# Antibody Fv substitutions against a Bacillaceae Fe-S oxidoreductase

Target sequence: MIIEMDEESKKWIVSKGDQVTIKNLDVKACCAPGVQELIALPGKPKTLNHYSQITSDQVSFYIHKNVRKKGKVILTLSGIPFLKSLSVKLQ

Starting Fv: VH: EVQLVESGGGLVQPGGSLRLSCATSGYTFESTRIHWMRQAPGKGLEWVAGIKPKDGEPSHNQRFMDRFTISVDKSTSTAYMQMNSLRAEDTAVYYCARWTLIITYDSSTVDYVWGQGTLVTVSS VL: DIQMTQSPSSLSASVGDRVTITCRASQDIINDLNWYQQKPGKAPKLLIYYANNLQSGVPSRFSGSGSGTDYTLTISSLQPEDFATYYCQQSYNYPWTFGQGTKVEIK

Structure prediction before any mutation:
Amino acid sequence: MIIEMDEESKKWIVSKGDQVTIKNLDVKACCAPGVQELIALPGKPKTLNHYSQITSDQVSFYIHKNVRKKGKVILTLSGIPFLKSLSVKLQ
Amino acid sequence: EVQLVESGGGLVQPGGSLRLSCATSGYTFESTRIHWMRQAPGKGLEWVAGIKPKDGEPSHNQRFMDRFTISVDKSTSTAYMQMNSLRAEDTAVYYCARWTLIITYDSSTVDYVWGQGTLVTVSS
Amino acid sequence: DIQMTQSPSSLSASVGDRVTITCRASQDIINDLNWYQQKPGKAPKLLIYYANNLQSGVPSRFSGSGSGTDYTLTISSLQPEDFATYYCQQSYNYPWTFGQGTKVEIK
């Protein structure tokens, strides 16, 4: 598992408490076979035992165990100045 | 591998214009900012502008924003900087660069790629 | 804009010397500081990111320290290939700004 992020995403994550949860998007009819749609949320997950943890510098990532480990996860910051969120792409 | 290649530099008279290009390859163009830096001969480094291709939203150093504008073309994965009303003090090597933090289970590292630079010379 | 004041502007040192370069920001930049090495005719090379993290492939004789407004690059035992110009740079706020540079020369 490789996580890539830009400088703005890292700064935003730090401002929100240094923790990110990455998991599959809970939508019924999401994707083509073999494609994962991911969501990234600030904070710890409620069920830690379902997640693998990676800690780097100042940030802890909680990655759901059902996320494909061969992929590269790309995080970018999206939205307007007071309504920012992390955008996630799996490659 | 990640590559950034600048082009479009050259000799121009004061008051003239140039358009610099930063052709990129080896990564997802939309996902990270591309930054333009410059360095006058024998001088230090100066940040000029940056743009996130996904949103098309530039950030400019106020010293240049009335004369220099940046843009992207997603279909060719290329960033541009249009430089107008050039002055002798704009003579510099211009670099494009991309900064990305890469995190794995056993390490974190920065993938910080600069192009080779393109020389702009403004002289009469 | 955040002003970056780097000192000294130049220094002369011998191989094996301990070299210390300082960088002061005009406001707290919360460790969002990079150190670069540049040799003539080359693009800058990242040495240290986020104040104290050593970039991959950079020798362990380079280290960064500091917090708040005051940051330091240290070369514990200067080598012949370390004669270059060094820059600090903040990436906390736009515009990104660089120190004026420190030229390290052979004595």

The site on this Fe-S oxidoreductase centers on its N-terminus: a strand from Ile2 to Met5, then Asp6 and a helix carrying Glu7, Glu8, Lys10 and Lys11. Heavy-chain CDR-H3 pairs with the strand, while the light chain mainly meets the helix. Numbering is sequential along each chain, not by an antibody scheme.

All structures and effects on binding here are computed estimates, and none has been measured.

## Light-chain Tyr50Gln

Tyr50Gln is likely a setback for predicted binding. The tyrosine rests against target Lys10 and Gln58, and the mutant has no reliable pose. Glutamine probably cannot replace the ring's broad surface.

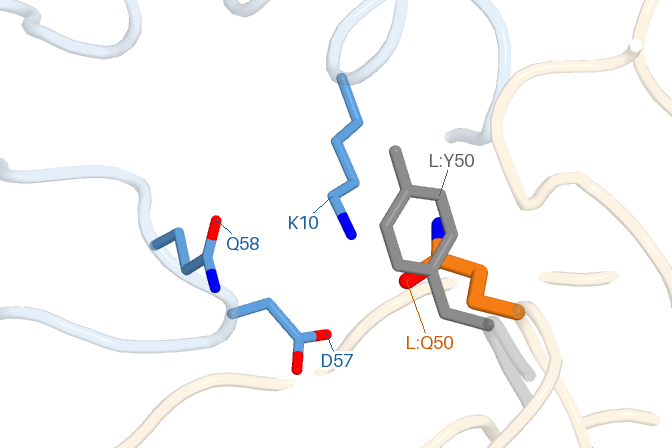
Light-chain Tyr50Gln near target Lys10, Asp57 and Gln58, with the old side chain gray, the new one orange and target residues blue. In every panel, a dashed line is a polar contact in that particular model; the description keeps to bonds found in a majority of the models.

## Heavy-chain Leu101Pro + light-chain Tyr92Phe

Flagging Leu101Pro + Tyr92Phe: predicted to bind more loosely than the running best. Leu101 pairs backbones with target Met5 and contacts Met5 and Lys10, while Tyr92's backbone hydrogen-bonds to target Lys11. Proline lacks an amide hydrogen and may disrupt the pairing, though the mutant's placement is uncertain.

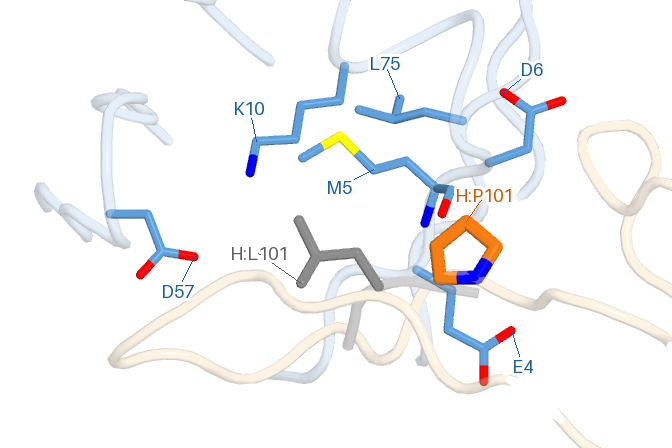
Heavy-chain Leu101Pro, laid onto the earlier pose, near target Met5 and Lys10.

## Heavy-chain Thr100Ser + light-chain Tyr49Val

The Thr100Ser + Tyr49Val mutant is modelled to associate about as readily as the running best, which stays. Serine keeps threonine's contact with target Glu4 and adds a hydrogen bond, without evident benefit. Tyr49 only grazes target Asp57, so valine forfeits little.

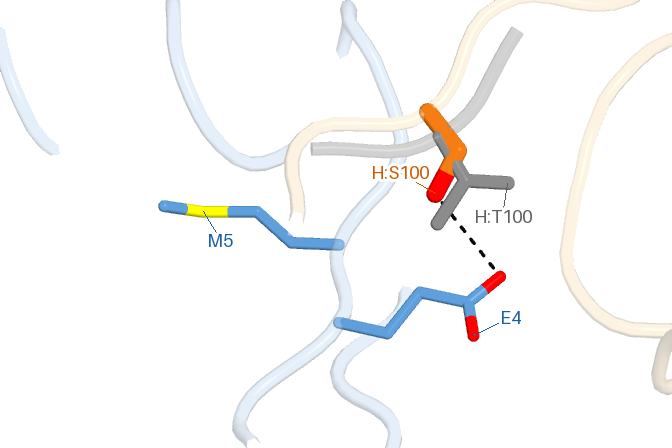
Heavy-chain Thr100Ser beside target Glu4 and Met5.

## Heavy-chain Thr28Arg + light-chain Tyr92Asp

In silico, the affinity of Thr28Arg + Tyr92Asp declines relative to the running best. The pair replaces the threonine that hydrogen-bonds to target Gln91 and the tyrosine whose backbone holds Lys11. No dependable pose emerges, and either new charge could be responsible.

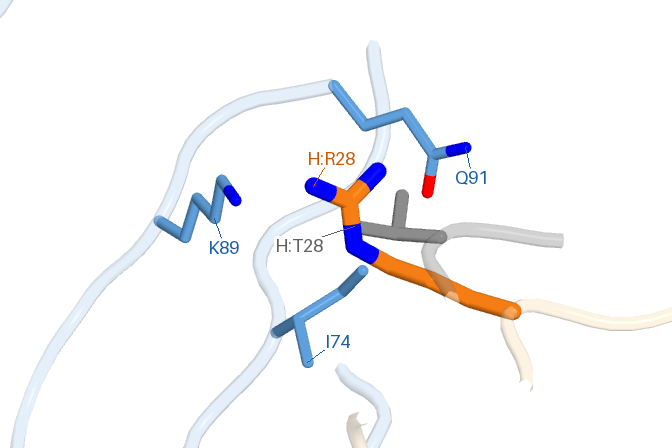
Heavy-chain Thr28Arg near target Ile74, Lys89 and Gln91.

## Heavy-chain Thr100Asn + light-chain Ser91Glu

Thr100Asn + Ser91Glu is likely a step back in predicted binding. Thr100 lies against target Glu4, and Ser91's backbone bonds to Lys11. The mutant's pose is unresolved, but glutamate may sit poorly so near the target's acidic Glu7.

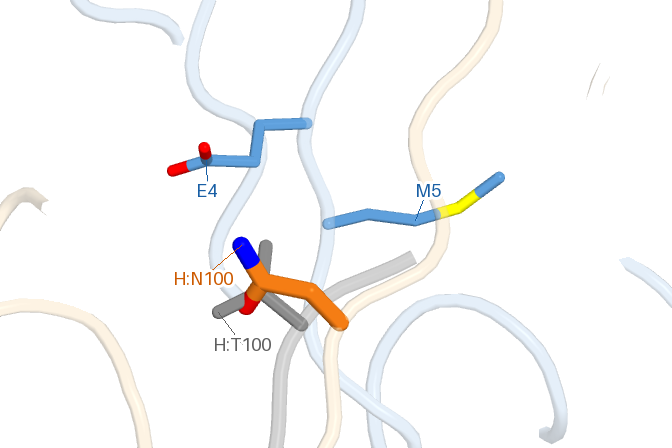
Heavy-chain Thr100Asn beside target Glu4 and Met5.

## Heavy-chain Thr28Arg

Flagging Thr28Arg alone: probably looser than the running best, by computation. This substitution is enough to leave the complex without a trustworthy pose. Arginine may forfeit the short hydrogen bond to target Gln91 while bringing positive charge near Lys89.

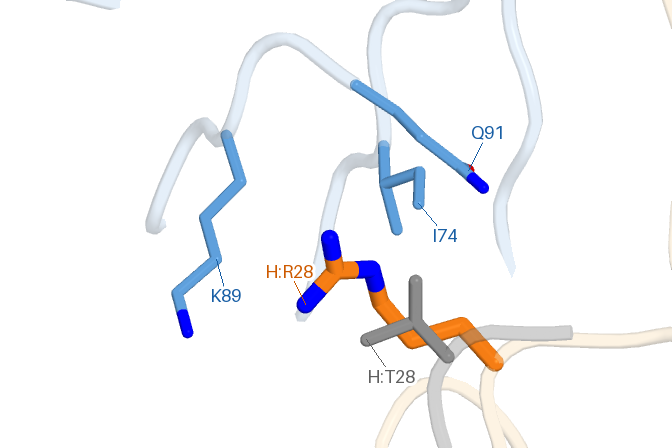
Heavy-chain Thr28Arg with target Ile74, Lys89 and Gln91.

## Heavy-chain His35Gln + Lys54Tyr

The His35Gln + Lys54Tyr mutant is expected to associate about as readily as the running best and is not kept. Hydrogen bonds from His35 to target Glu7 and from Lys54 to Ser87 disappear. Tyr54 instead covers target Thr76 and Ser78, and heavy-chain Ser31 bonds to Thr76, so gains and losses may cancel.

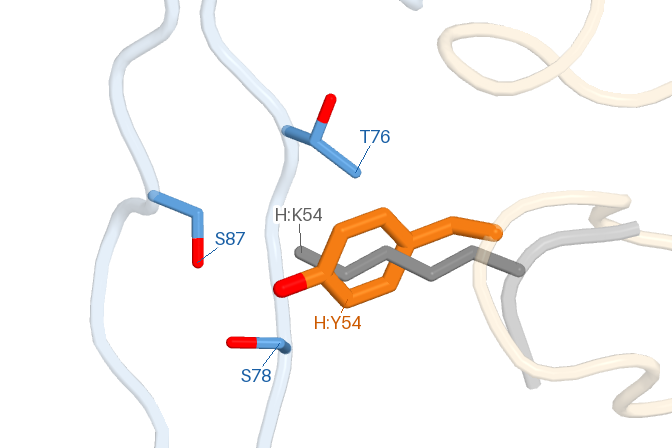
Heavy-chain Lys54Tyr near target Thr76, Ser78 and Ser87.

## Heavy-chain Leu101Ser + light-chain Tyr92Trp

In silico, Leu101Ser + Tyr92Trp lowers affinity, and no convincing pose forms. Serine can still pair backbones but lacks leucine's greasy surface for target Met5 and Lys10. The bulkier tryptophan might also disturb the backbone bond to Lys11.

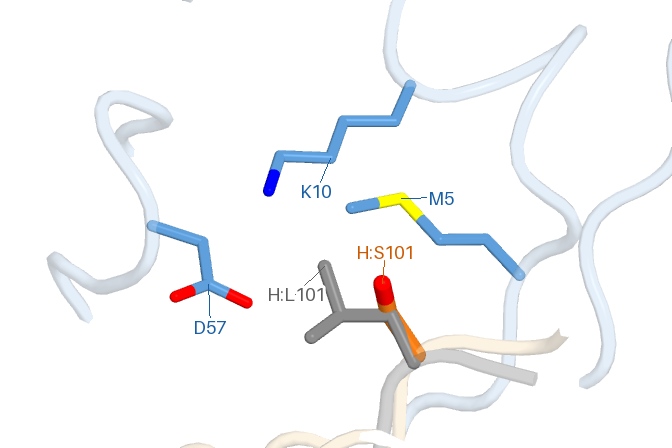
Heavy-chain Leu101Ser near target Met5, Lys10 and Asp57.

## Heavy-chain Thr28Gly + light-chain Tyr92Val

Thr28Gly + Tyr92Val is likely a loss in computed affinity. Glycine removes the hydroxyl available to target Gln91, and valine may reshape the loop holding Lys11. With the docking uncertain, neither effect is established.

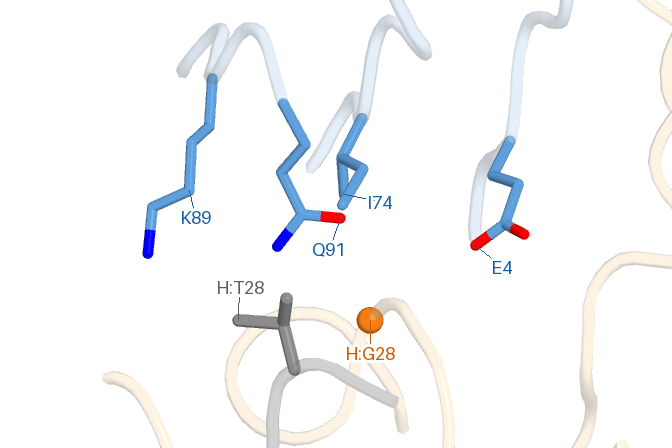
Heavy-chain Thr28Gly, laid onto the earlier pose, near target Lys89 and Gln91.

## Heavy-chain Thr100Ile + Ile103Thr

Flagging Thr100Ile + Ile103Thr: predicted looser than the running best, with no settled pose. Ile103 pairs backbones with target Ile3 and nestles against Ser56 and Phe61, where polar threonine plausibly fits less well. Isoleucine's extra bulk beside target Glu4 could also matter.

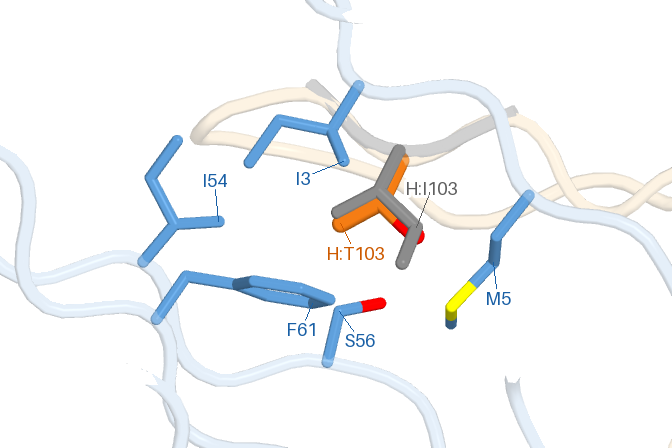
Heavy-chain Ile103Thr near target Ile3, Ser56 and Phe61.

## Heavy-chain Lys52Leu

The Lys52Leu mutant is modelled to associate far more readily and becomes the running best. Lysine's salt bridges to target Asp6 and Glu8 and its bond to the Leu77 backbone give way to leucine packing against Thr76 and Ser78. Heavy-chain Arg33 shifts its salt bridge from Glu8 to Asp6, and Ser31's backbone bonds to Thr76.

Lysine and arginine may have been competing for the same acids. Leucine would ease that crowding, and it costs less to shield from water.

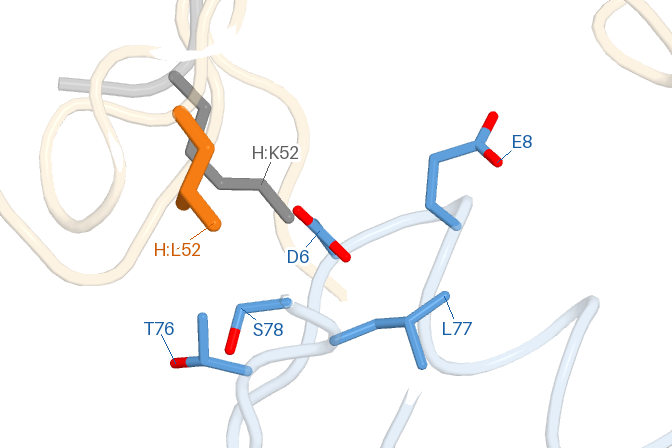
Heavy-chain Lys52Leu among target Asp6, Glu8, Thr76 and Ser78.

## Heavy-chain Trp99Ser + light-chain Asn93Arg

In silico, the affinity of Trp99Ser + Asn93Arg falls below the running best. Tryptophan lies across target Asp6 and Glu7, which serine scarcely reaches. Arg93 loses asparagine's faint contact with target Lys11, and light-chain Tyr92 loses its bond there. A new salt bridge from light-chain Asp32 to Lys11 apparently cannot compensate.

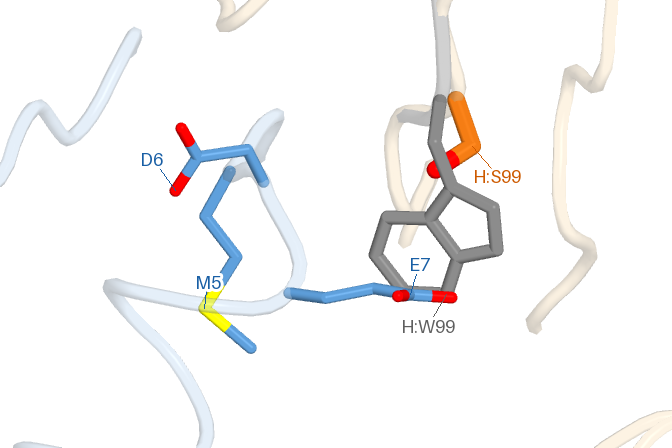
Heavy-chain Trp99Ser near target Met5, Asp6 and Glu7.

## Light-chain Asp32Tyr + Trp96Arg

Asp32Tyr + Trp96Arg is likely an improvement in predicted binding and is carried forward. Asp32 sits near the like-charged target Glu7, whereas tyrosine packs against Lys11. Arg96 trades tryptophan's contact with Glu7 for salt bridges to Glu7 and Glu8, despite approaching the positive Lys11. Both plausibly suit the helix's acids better, but their contributions are not separated.

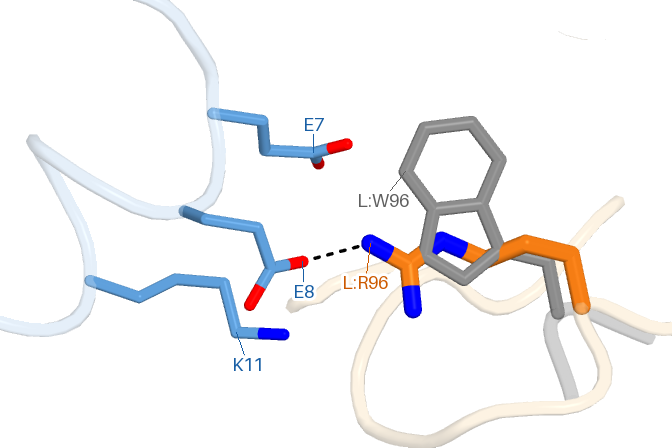
Light-chain Trp96Arg near target Glu7, Glu8 and Lys11.

## Heavy-chain Thr100Val + light-chain Gln55Asn

Flagging Thr100Val + Gln55Asn: predicted tighter, and the new running best. Valine, shaped like threonine, keeps the contact with target Glu4, while neither residue at light-chain 55 steadily touches the target. Heavy-chain Arg33 gains hydrogen bonds to target Asp6 and the Leu77 backbone. The substituted residues' own contacts do not explain the gain.

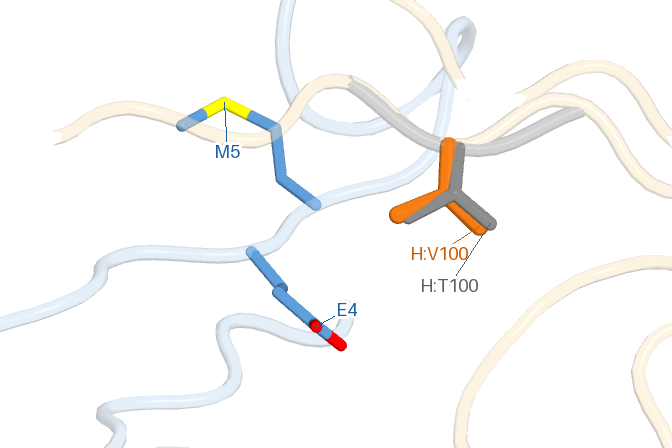
Heavy-chain Thr100Val beside target Glu4 and Met5.

## Heavy-chain Trp99Leu

The Trp99Leu mutant is modelled to associate far less readily than the running best and has no credible pose. Leucine, like serine earlier, probably cannot match the flat indole spanning target Asp6 and Glu7. Hydrophobicity alone seems insufficient.

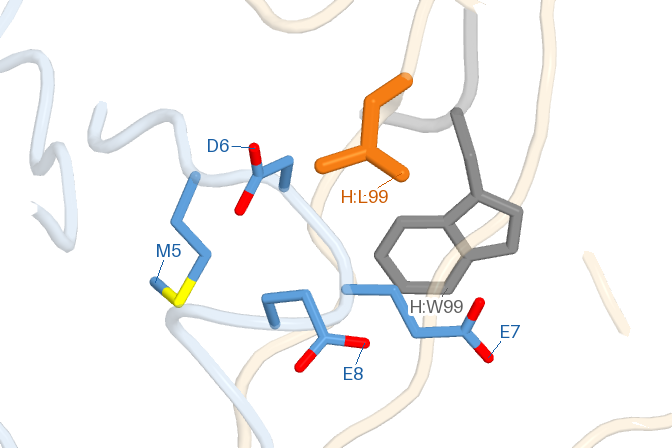
Heavy-chain Trp99Leu, laid onto the earlier pose, near target Asp6, Glu7 and Glu8.

## Heavy-chain Leu52Glu + Tyr105Asn

In silico, Leu52Glu + Tyr105Asn weakens affinity. Glutamate gives up the packing against target Thr76 and Ser78 and approaches Asp6, which probably repels it. Heavy-chain Ser31 and Arg33 lose their backbone bonds to the target. Asn105 keeps tyrosine's contact with target Ile54 but loses Met1.

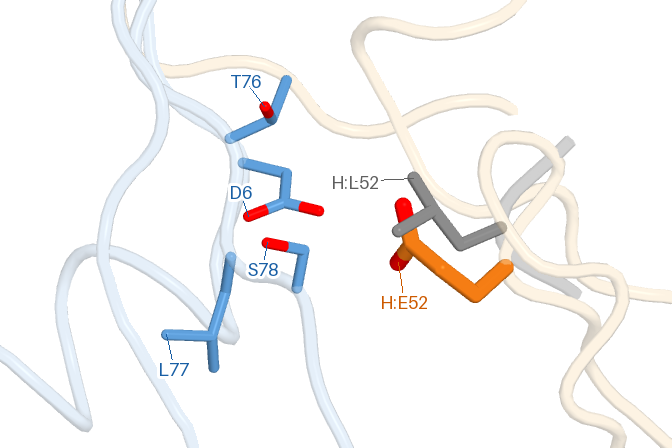
Heavy-chain Leu52Glu near target Asp6, Thr76 and Ser78.

## Heavy-chain Thr32Gln + Tyr105Glu

Thr32Gln + Tyr105Glu is likely a wash for predicted binding and is not kept. Glutamine only brushes target Asp6, where threonine packs, and Glu105 retains Ile54 but not Met1. Heavy-chain Arg98's salt bridge to target Glu4 and Ser108's bond to Ser56 also go, at no clear cost. This tolerance at 105 suggests that Glu52 drove the previous decline.

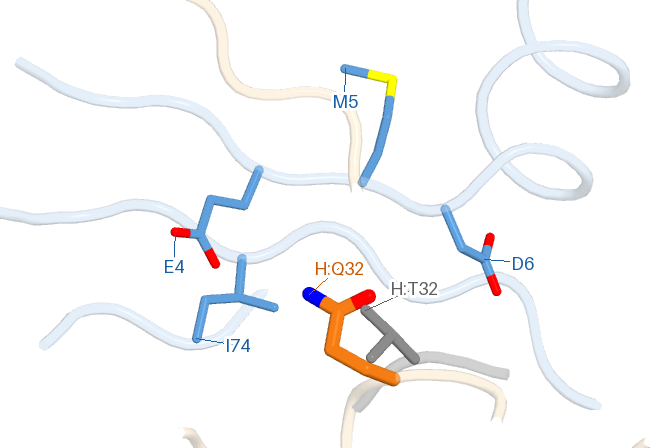
Heavy-chain Thr32Gln near target Glu4, Met5, Asp6 and Ile74.

## Overall best design

The best design carries heavy-chain Lys52Leu + Thr100Val and light-chain Asp32Tyr + Gln55Asn + Trp96Arg. It is predicted to bind far better than the start, with a confidently modelled interface.

Final Fv: VH: EVQLVESGGGLVQPGGSLRLSCATSGYTFESTRIHWMRQAPGKGLEWVAGILPKDGEPSHNQRFMDRFTISVDKSTSTAYMQMNSLRAEDTAVYYCARWVLIITYDSSTVDYVWGQGTLVTVSS VL: DIQMTQSPSSLSASVGDRVTITCRASQDIINYLNWYQQKPGKAPKLLIYYANNLNSGVPSRFSGSGSGTDYTLTISSLQPEDFATYYCQQSYNYPRTFGQGTKVEIK

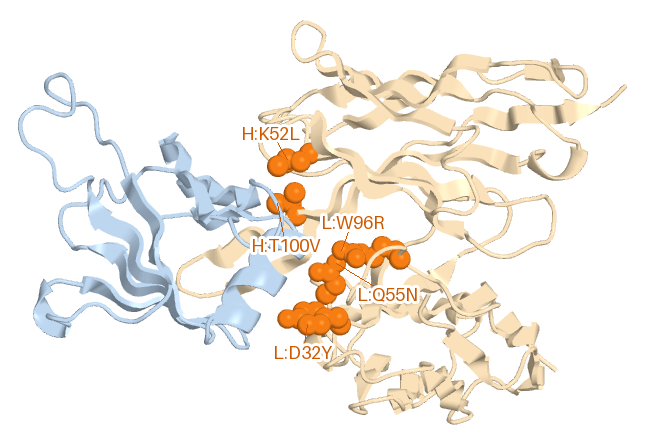
The final complex, with the target pale blue, the binder pale orange and side chains that differ from the start as orange spheres.

## What this target wants

Along the target's N-terminal strand, the predictions favor backbone pairing through hydrophobic heavy-chain Leu101 and Ile103, with a large aromatic at 99 over target Asp6 and Glu7. Compact valine fits heavy-chain 100, though it was tested only in a pair.

The clearest predicted gain comes from uncharged leucine at heavy-chain 52 against target Thr76 and Ser78, leaving heavy-chain Arg33 to engage Asp6. At the helix, the models favor light-chain Tyr32 against target Lys11 together with Arg96 by Glu8, and keeping Tyr50. Heavy-chain 28 appears to prefer threonine for target Gln91, while 105 seems more forgiving.

The predictions argue against charge at heavy-chain 52, arginine at 28, shrinking Trp99, and acids close to target Asp6 or Glu7. Every mutant altering light-chain Tyr92 also fares worse, though always alongside another substitution.